Q: An arginine sits in a loop of this site, near exposed aromatic rings and a glycine-rich stretch. The target is a luciferase-like domain-containing protein from Mycobacteriaceae, and the binder is an antibody Fv.

Target: MSPELLRLSEQHITGSGETVLGPFAPAGGGQSYIDVARDLGASYFDIGDAWNAATPTQQLAANQHVLDIAISNRDTIRLSVPYYEIRPDTFTGAELRYIQEHGYRRIDDTTFVPQN

Starting design: VH: EVKLHQSGAELVNPGASVKISCKAPGYYITLIYIEWVKQRPGHGLEWIGEIYAFFDTTNYNEKFKDKATFTADTSSNTAYMQLSSLTSDDSAVYYCAKEYTAYWGQGTTVTVSS VL: DIELTQSPSSMYASLGERVTITCKASQDIKKKLNWFQQKPGKSPKTLIYHASRLFDGVPSRFSGSGSGQDYSLIISSLEFEDMGIYYCLQNDKVPYTFGGGTKLELK

In silico complex, binder last:
């Protein structure tokens, strides 16, 4: 991953101990995951206009970098919508699989925590 | 408020193809399911299928699998449906809609000349 | 394919009346049922998703209920702007399927 893409991926990482995941366009038409994260002062992934210029591989790498930081910091993962509103075969579904593969478990409809 | 914007009406010859565009301002088109729906008088609403372009996922209604092809273009942030081998039965209004038909486009009327 | 049967196919109702429209699925669809309103010459508008959840910006006089195979859309107090055709859609299994529609007309 290029130094510029790395820098952009990190721009919304906070020291709050929380990272928000969720759909940009929720099924019910409400707030995006970005809006929820800003309301909470939580970290979130967004590389802005660089998204459309990046390849799918670069997009995934930039996203997983943010997830890796959240996992390393043992952040609480907050969902902007209940987990059952997230289709497993979407980008957000892939993010949830990634954190669970790295030791996170769900403790309620909107919350994942490190298992260990 | 987010609205989907579709390309304009099409008058086409039998046997030709047509490509309908669907733009989703304010969203990354590859990160939402785009649904395609057909409406004809007397036939109600029919789900044609859906695309989630980030993972190249398509789900087609079997009835339309040889009729419709879905694509998306990240750089123009646009989803497309191509209809091929057009017949009079394909004359309809076609809608795109964002995932689970939550937001709808204005519709694109396709008329296949006789 | 999952069939959705809407009832009634059409109806007349007065302003302020409580209106109930039903949608019966041929199998359990696990509350994956949406309701739409369509006015003549316009695209559909989403009212309800996941059987009972109000779509953002939809008036609170609209509500949905049901589970398994039996679902209802309720308008608690009919207003003039509520005229149109109402459709249900199941999104549990591909192909997604629509009900036949319910035309709602004012008396």
């Amino acid at each position: 991953m290029s130094p510029e893409l790395l820098r952009l991926s990190e721009q919304h990482i906070t020291g709050s101990g929380e990272t928000v995941l969720g759909p940009f366009a929720p099924a019910g038409g409400g707030q995006s995951y970005i809006d929820v994260a800003r309301d909470l002062g939580a970290s979130y992934f967004d590389i802005g206009d660089a998204w459309n210029a990046a390849t799918p591989t670069q997009q995934l790498a930039a996203n997983q970098h943010v997830l890796d930081i959240a996992i390393s910091n043992r952040d609480t993962i907050r969902l902007s919508v209940p987990y059952y509103e997230i289709r497993p075969d979407t980008f957000t579904g892939a993010e949830l699989r990634y954190i669970q593969e790295h030791g996170y478990r769900r403790i309620d409809d909107t919350t994942f925590v490190p298992q260990n | 408020e987010v609205k989907l914007h579709q390309s304009g009406a099409e008058l086409v010859n039998p046997g030709a193809s047509v490509k309908i565009s669907c733009k989703a301002p304010g969203y990354y088109i590859t990160l939402i399911y785009i649904e395609w729906v057909k409406q004809r008088p007397g036939h109600g609403l029919e789900w044609i299928g859906e695309i989630y372009a980030f993972f190249d996922t398509t789900n087609y209604n079997e009835k339309f699998k040889d009729k419709a092809t879905f694509t998306a273009d990240t750089s123009s942030n646009t989803a497309y449906m191509q209809l091929s081998s057009l017949t009079s039965d394909d004359s309809a209004v076609y809608y795109c809609a964002k995932e689970y038909t939550a937001y709808w486009g204005q519709g694109t009327t396709v008329t296949v000349s006789s | 394919d999952i069939e959705l049967t809407q009832s009634p196919s059409s109806m007349y109702a007065s302003l302020g009346e409580r209106v109930t429209i039903t949608c019966k699925a041929s199998q359990d669809i696990k509350k994956k049922l949406n309701w739409f309103q369509q006015k003549p010459g316009k695209s559909p508008k989403t009212l309800i998703y996941h059987a009972s959840r109000l779509f953002d910006g939809v008036p609170s006089r609209f509500s949905g209920s049901g589970s398994g195979q039996d679902y209802s859309l309720i308008i608690s107090s009919l207003e003039f702007e509520d005229m149109g055709i109402y459709y249900c859609l199941q999104n549990d299994k591909v192909p997604y399927t629509f009900g036949g529609g319910t035309k709602l007309e004012l008396k």

How do they meet?

A: That arginine, target Arg87, forms a salt bridge with VH Glu50. VH also covers target Trp51 and Phe91, while VL lies against target Gly28, Gly29, Tyr84 and Glu85. All structures and binding effects here are computed, not measured, and may be mistaken. Numbering is sequential along each chain. Binder residues carry VH or VL, and all others are the target's.

Q: VH Ala102 grazes Ala27, and VH Tyr103 rests on Gly29. Is VH Ala102Glu with VH Tyr103His predicted to enhance affinity, reduce it or leave it alone?

A: To reduce it, so the starting design remains the incumbent. The histidine loses Gly29, and the glutamate only brushes it. Losing the ring's cover may be the cost, but neither mutation is isolated.

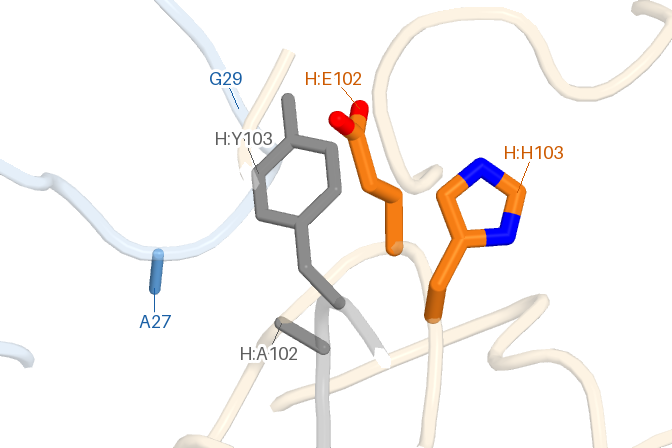
VH Ala102Glu and VH Tyr103His near Ala27 and Gly29, with old side chains gray, new ones orange and target residues blue. Throughout, dashed lines are the polar contacts of just the one model drawn; a bond that most other predictions lack is treated as absent in the text.

Q: VL Arg53 lies against Tyr84 and Glu85, hydrogen-bonding to the first and salt-bridging the second. How would you classify VL Arg53Lys?

A: As enhancing predicted affinity, and it becomes the incumbent. Lysine keeps both polar bonds with less packing. A positive tip appears sufficient here, though the contacts don't explain the gain.

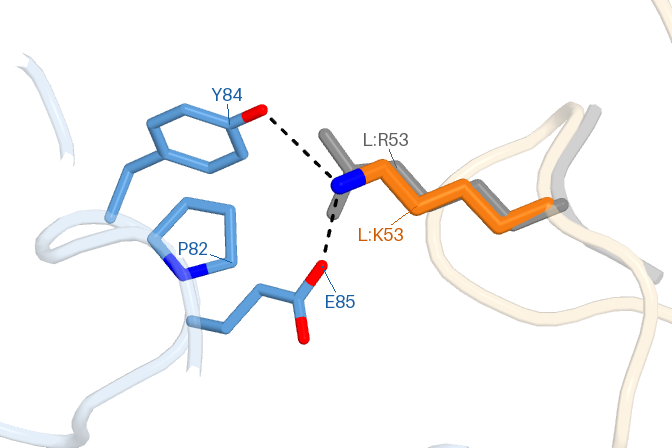
VL Arg53Lys beside target Pro82, Tyr84 and Glu85.

Q: VL Leu33, in CDR-L1, has no lasting target contact. Is VL Leu33Phe an improvement or a regression?

A: Neither; it is predicted to perform on par and is not kept. Phenylalanine also stays clear of the target, which probably explains the indifference.

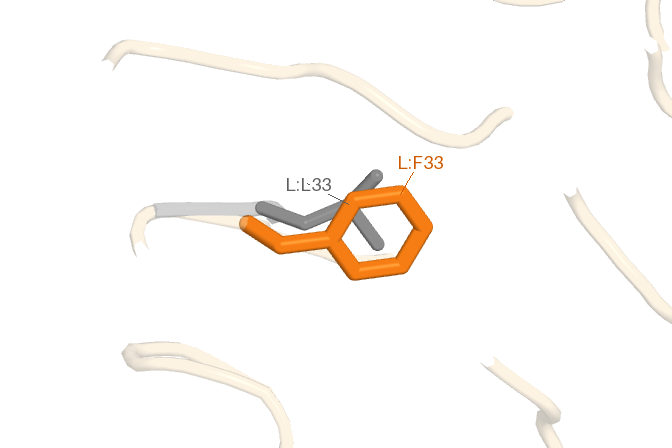
VL Leu33Phe, with no target residue close enough to draw.

Q: VH Phe55 sits on Thr90 and Phe91, and VH Glu99 grazes Ala25. VL Phe55 covers Ala27 through Gly29, while VL Asp56 bonds backbone to backbone with Gly28 and touches Gly29 and Gly30. Are VH Phe55Thr, VH Glu99Met, VL Phe55Leu and VL Asp56Thr together a predicted improvement?

A: No, a large step backward. VH Thr55 only skims Asp89, and VH Met99 makes no stable contact. VL Leu55 and VL Thr56 engage just Gly28. Removing the ring from Phe91 plausibly costs hydrophobic burial, although the other mutations may contribute.

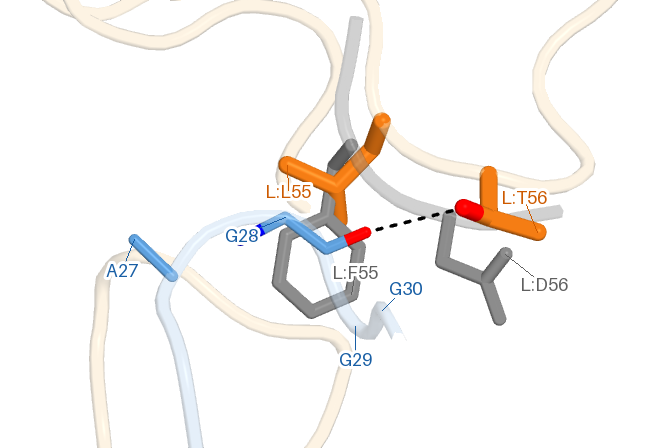
VL Asp56Thr and VL Phe55Leu along target Ala27 through Gly30.

Q: Does VL Phe55Val alone, replacing the ring over Ala27 through Gly29, damage binding?

A: It doesn't; predicted binding is stable, and the incumbent stays. Valine hardly reaches Gly28, but VH Lys98 gains a hydrogen bond to the Ala25 backbone and VH Thr101 meets Ala27. Such shifts may compensate for the missing ring.

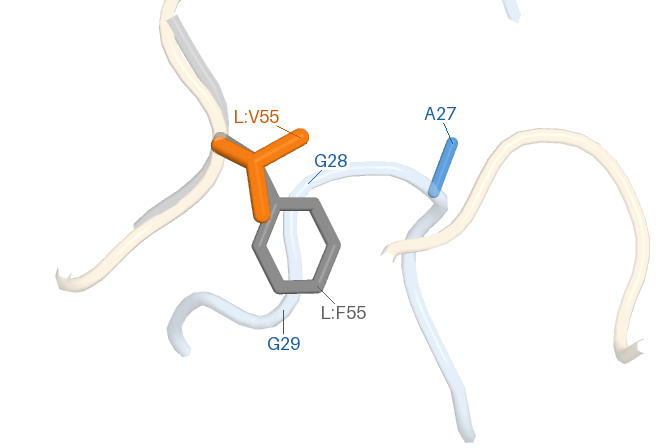
VL Phe55Val beside target Ala27, Gly28 and Gly29.

Q: Framework residue VL Tyr49 leans on Ala27 and Gly28. How would you categorise VL Tyr49Ser?

A: As affinity-reducing in the prediction, so it is dropped. Serine loses the target, and VL Asp56 loses its backbone bond to Gly28. The tyrosine may form a shelf that positions this glycine-rich loop for its neighbours.

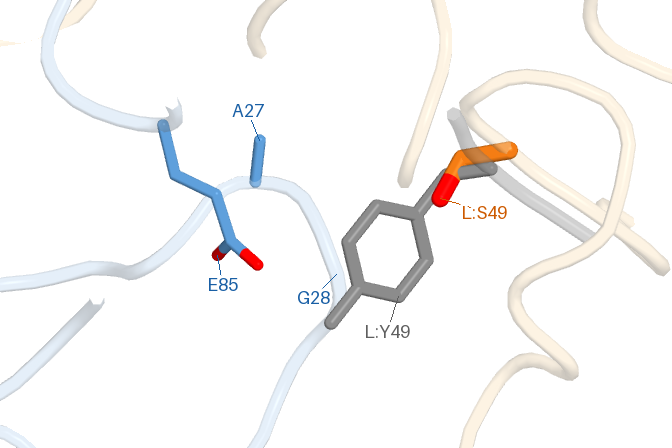
VL Tyr49Ser with target Ala27, Gly28 and Glu85.

Q: In CDR-H2, VH Phe54 nestles among Trp51, Pro56, Gln59 and Phe91, and VH Asn59 brushes Arg87. Is VH Phe54Leu with VH Asn59Leu enhancing, neutral or detrimental?

A: Detrimental to modelled affinity. VH Leu54 retains only Trp51 and Phe91, and VH Leu59 holds nothing. The smaller side chain probably fills this largely hydrophobic patch less well, though the second mutation could matter too.

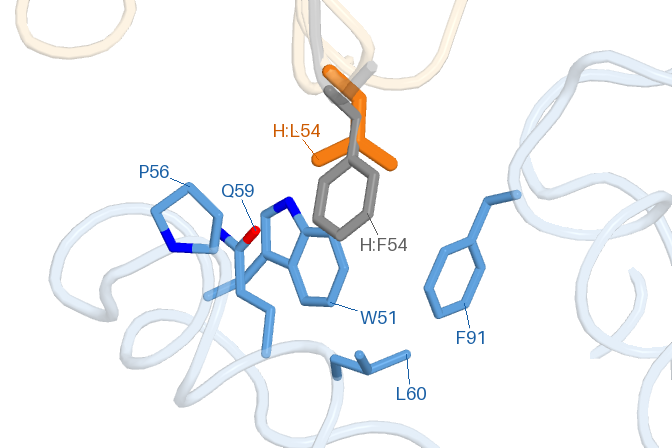
VH Phe54Leu among target Trp51, Pro56, Gln59, Leu60 and Phe91.

Q: VH Tyr100 lies against Arg87 and hydrogen-bonds to it. VH Phe55 covers Thr90 and Phe91, VL Lys53 holds Tyr84 and Glu85, and VL Phe55 covers the glycine-rich loop. Do VH Phe55Arg, VH Tyr100Trp, VL Lys53Met and VL Phe55Ala make an improvement or a regression?

A: A severe predicted regression. The mutant cannot be placed reliably, so its contacts are unknown. Removing a salt bridge while putting charge beside Phe91 could be responsible.

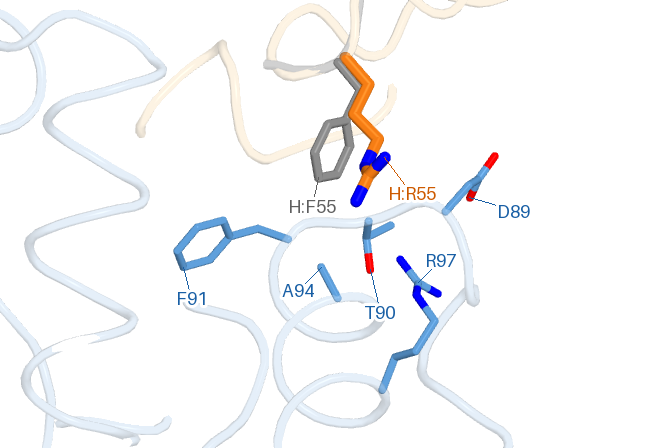
VH Phe55Arg near target Asp89, Thr90, Phe91, Ala94 and Arg97.

Q: VL Lys30 has no stable target contact, and VL Phe55 still spans Ala27 through Gly29. Is VL Lys30Ser with VL Phe55Val predicted to improve on the incumbent?

A: Yes, and both carry forward. Serine stays off the target, valine grazes Gly28, and VH Lys98 regains its bond to Ala25. Valine alone is neutral and restores that bond too, so the serine or the pairing seems to matter, for reasons the contacts don't reveal.

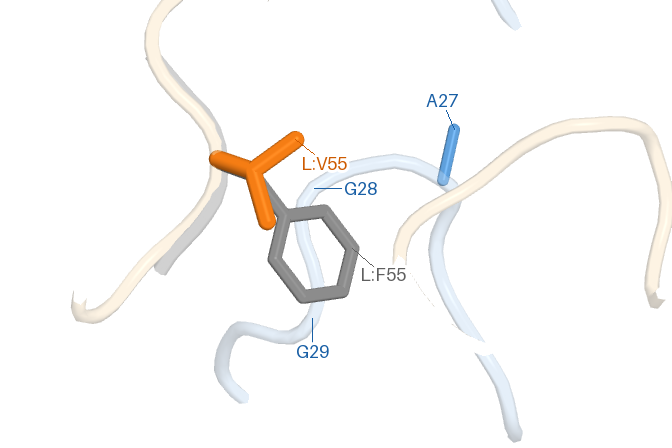
VL Phe55Val against target Ala27, Gly28 and Gly29.

Q: VH Tyr27 touches Phe24 and Ala25, VH Glu50 pairs with Arg87, and VH Tyr103 meets Gly29. VH Tyr52 rests on Thr90 and hydrogen-bonds to the Phe91 backbone. Do VH Tyr27Phe, VH Glu50Gln, VH Tyr52Gln and VH Tyr103Phe damage binding?

A: They do; predicted binding suffers badly. Both glutamines make only glancing contact, VH Phe27 keeps just Ala25, and VH Phe103 disengages. The lost salt bridge and backbone bond are likely contributors, though their shares are unknown.

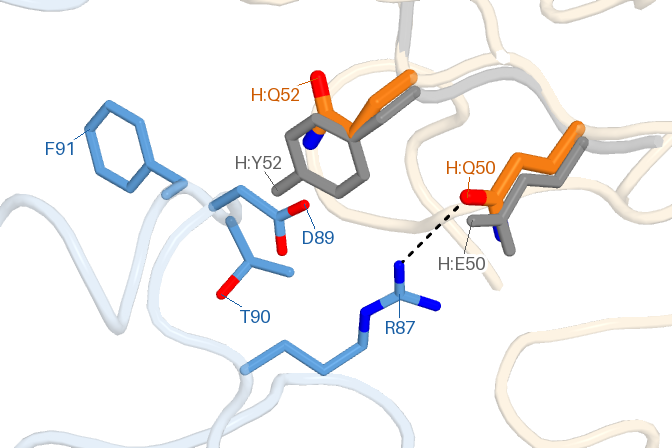
VH Tyr52Gln and VH Glu50Gln facing target Arg87, Asp89, Thr90 and Phe91.

Q: VH Tyr33, in CDR-H1, lies across Arg87, Asp89 and Thr90 and hydrogen-bonds to Asp89. VH Ala102 skims Ala27. Which category fits VH Tyr33Asp with VH Ala102Val?

A: Strongly affinity-reducing, as computed. Aspartate gains a salt bridge to Arg87, and valine settles on Ala27. Apparently these cannot replace the tyrosine's broad contact, and an acid near Asp89 may also be repelled.

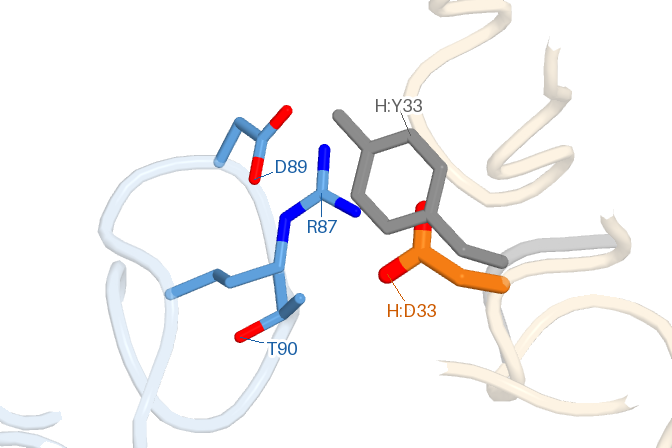
VH Tyr33Asp beside target Arg87, Asp89 and Thr90.

Q: With VH Tyr33 across that loop and VH Glu50 paired with Arg87, how would you classify VH Tyr33Lys plus VH Glu50Gln?

A: As highly detrimental to predicted affinity. No dependable arrangement emerges. Adding a positive charge near Arg87 while neutralising its partner plausibly turns attraction into repulsion.

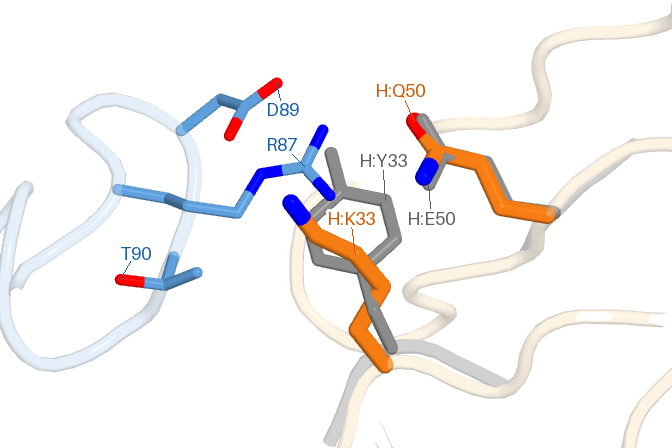
VH Tyr33Lys and VH Glu50Gln laid onto the earlier design's pose, by target Arg87, Asp89 and Thr90.

Q: VH Tyr28 touches Trp51 and bonds to the Gly48 backbone, while VH Thr57 has no lasting contact. VL Asp56 holds Gly28 and Gly29, and VL Tyr96 hydrogen-bonds to Arg87. Do VH Tyr28Leu, VH Thr57Ile, VL Asp56Ile and VL Tyr96Phe make an improvement or a regression?

A: A predicted improvement, giving a new incumbent. VH Leu28 keeps Trp51, and VH Ile57 now reaches Asp89. VL Ile56 retains Gly29 and the Gly28 bond, which uses only backbone atoms. VL Phe96 merely brushes Arg87. Added nonpolar packing may outweigh the lost hydrogen bonds, but no single mutation can take the credit.

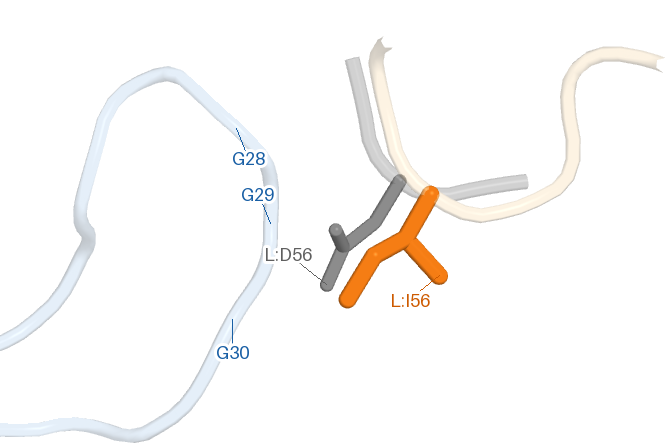
VL Asp56Ile alongside target Gly28, Gly29 and Gly30.

Q: VH Phe54 now contacts Trp51, Leu60 and Phe91, and VH Phe55 covers Asp89 through Phe91 plus Ala94. VH Tyr33 still spans the arginine's loop, and VL Val55 grazes Ala27 and Gly28. Are VH Tyr33Lys, VH Phe54Val, VH Phe55Tyr and VL Val55Ser a predicted improvement?

A: No, a long step backward, with no trustworthy placement. Lysine near Arg87 and reduced bulk against Trp51 are reasonable suspects.

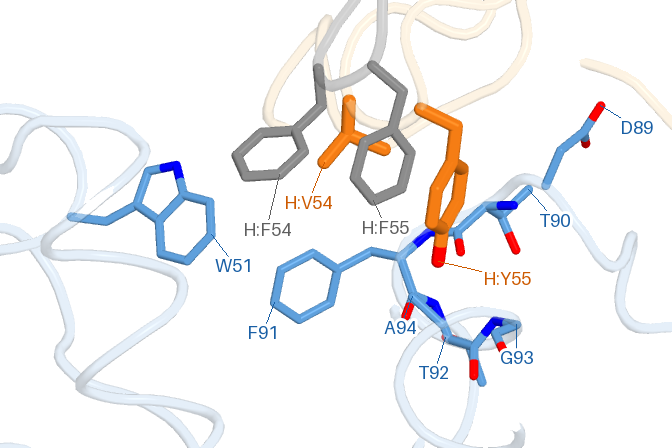
VH Phe55Tyr and VH Phe54Val laid onto the earlier design's pose, near target Trp51 and Asp89 through Ala94.

Q: Those phenylalanines flank Phe91, VH Tyr100 rests on Arg87, and VL Lys53 bonds to Tyr84 and Glu85. Do VH Phe54Leu, VH Phe55Met, VH Tyr100Glu and VL Lys53Tyr damage binding?

A: They do; expected binding falls sharply. The complex is too uncertain to read contacts from, but stripping the VH rings along with the charge facing Glu85 probably removes too much.

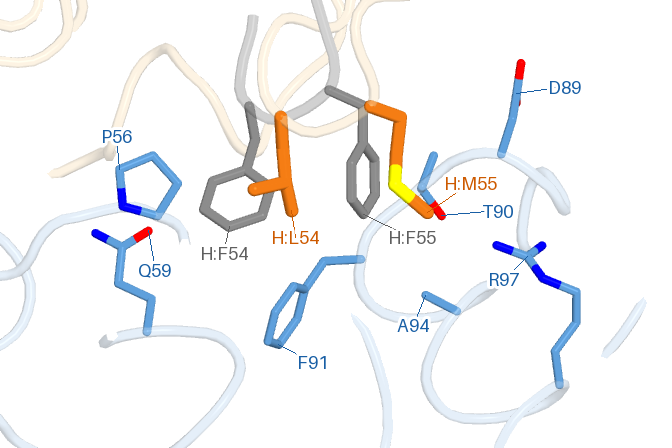
VH Phe54Leu and VH Phe55Met near target Pro56, Gln59, Thr90, Phe91 and Ala94.

Q: Which design comes out best overall?

A: The one carrying VH Tyr28Leu, VH Thr57Ile, VL Lys30Ser, VL Arg53Lys, VL Phe55Val, VL Asp56Ile and VL Tyr96Phe. It is predicted to bind far better than the start, with a confidently modelled interface.

Final design: VH: EVKLHQSGAELVNPGASVKISCKAPGYLITLIYIEWVKQRPGHGLEWIGEIYAFFDITNYNEKFKDKATFTADTSSNTAYMQLSSLTSDDSAVYYCAKEYTAYWGQGTTVTVSS VL: DIELTQSPSSMYASLGERVTITCKASQDISKKLNWFQQKPGKSPKTLIYHASKLVIGVPSRFSGSGSGQDYSLIISSLEFEDMGIYYCLQNDKVPFTFGGGTKLELK

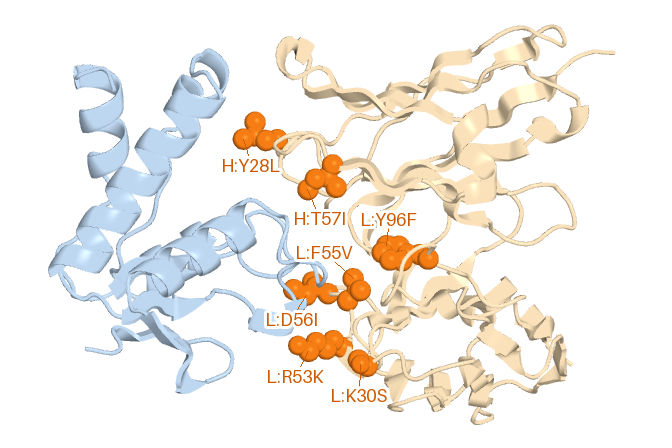
The whole final complex, with the target pale blue, the binder pale orange and side chains that differ from the start as orange spheres.

Q: What does this target want from a binder?

A: The predictions favor acids at VH Glu35 and VH Glu50 to pair with Arg87, with VH Tyr33, VH Tyr52 and VH Tyr100 lining its loop. Around Trp51 and Phe91 they favor hydrophobic bulk, from the rings of VH Phe54 and VH Phe55 alongside VH Leu28 and VH Leu31. Glu85 suits the positive charge of VL Lys53. The glycine-rich loop takes a ring from VL Tyr49 and a backbone bond from VL Ile56, while the smaller VL Val55 is tolerated.

They disfavor shrinking VL Tyr49 to serine. On the less direct evidence of combined mutations, they also disfavor stripping the central VH rings, neutralising VH Glu50 or replacing VH Tyr33 with either charge, even when a new salt bridge forms.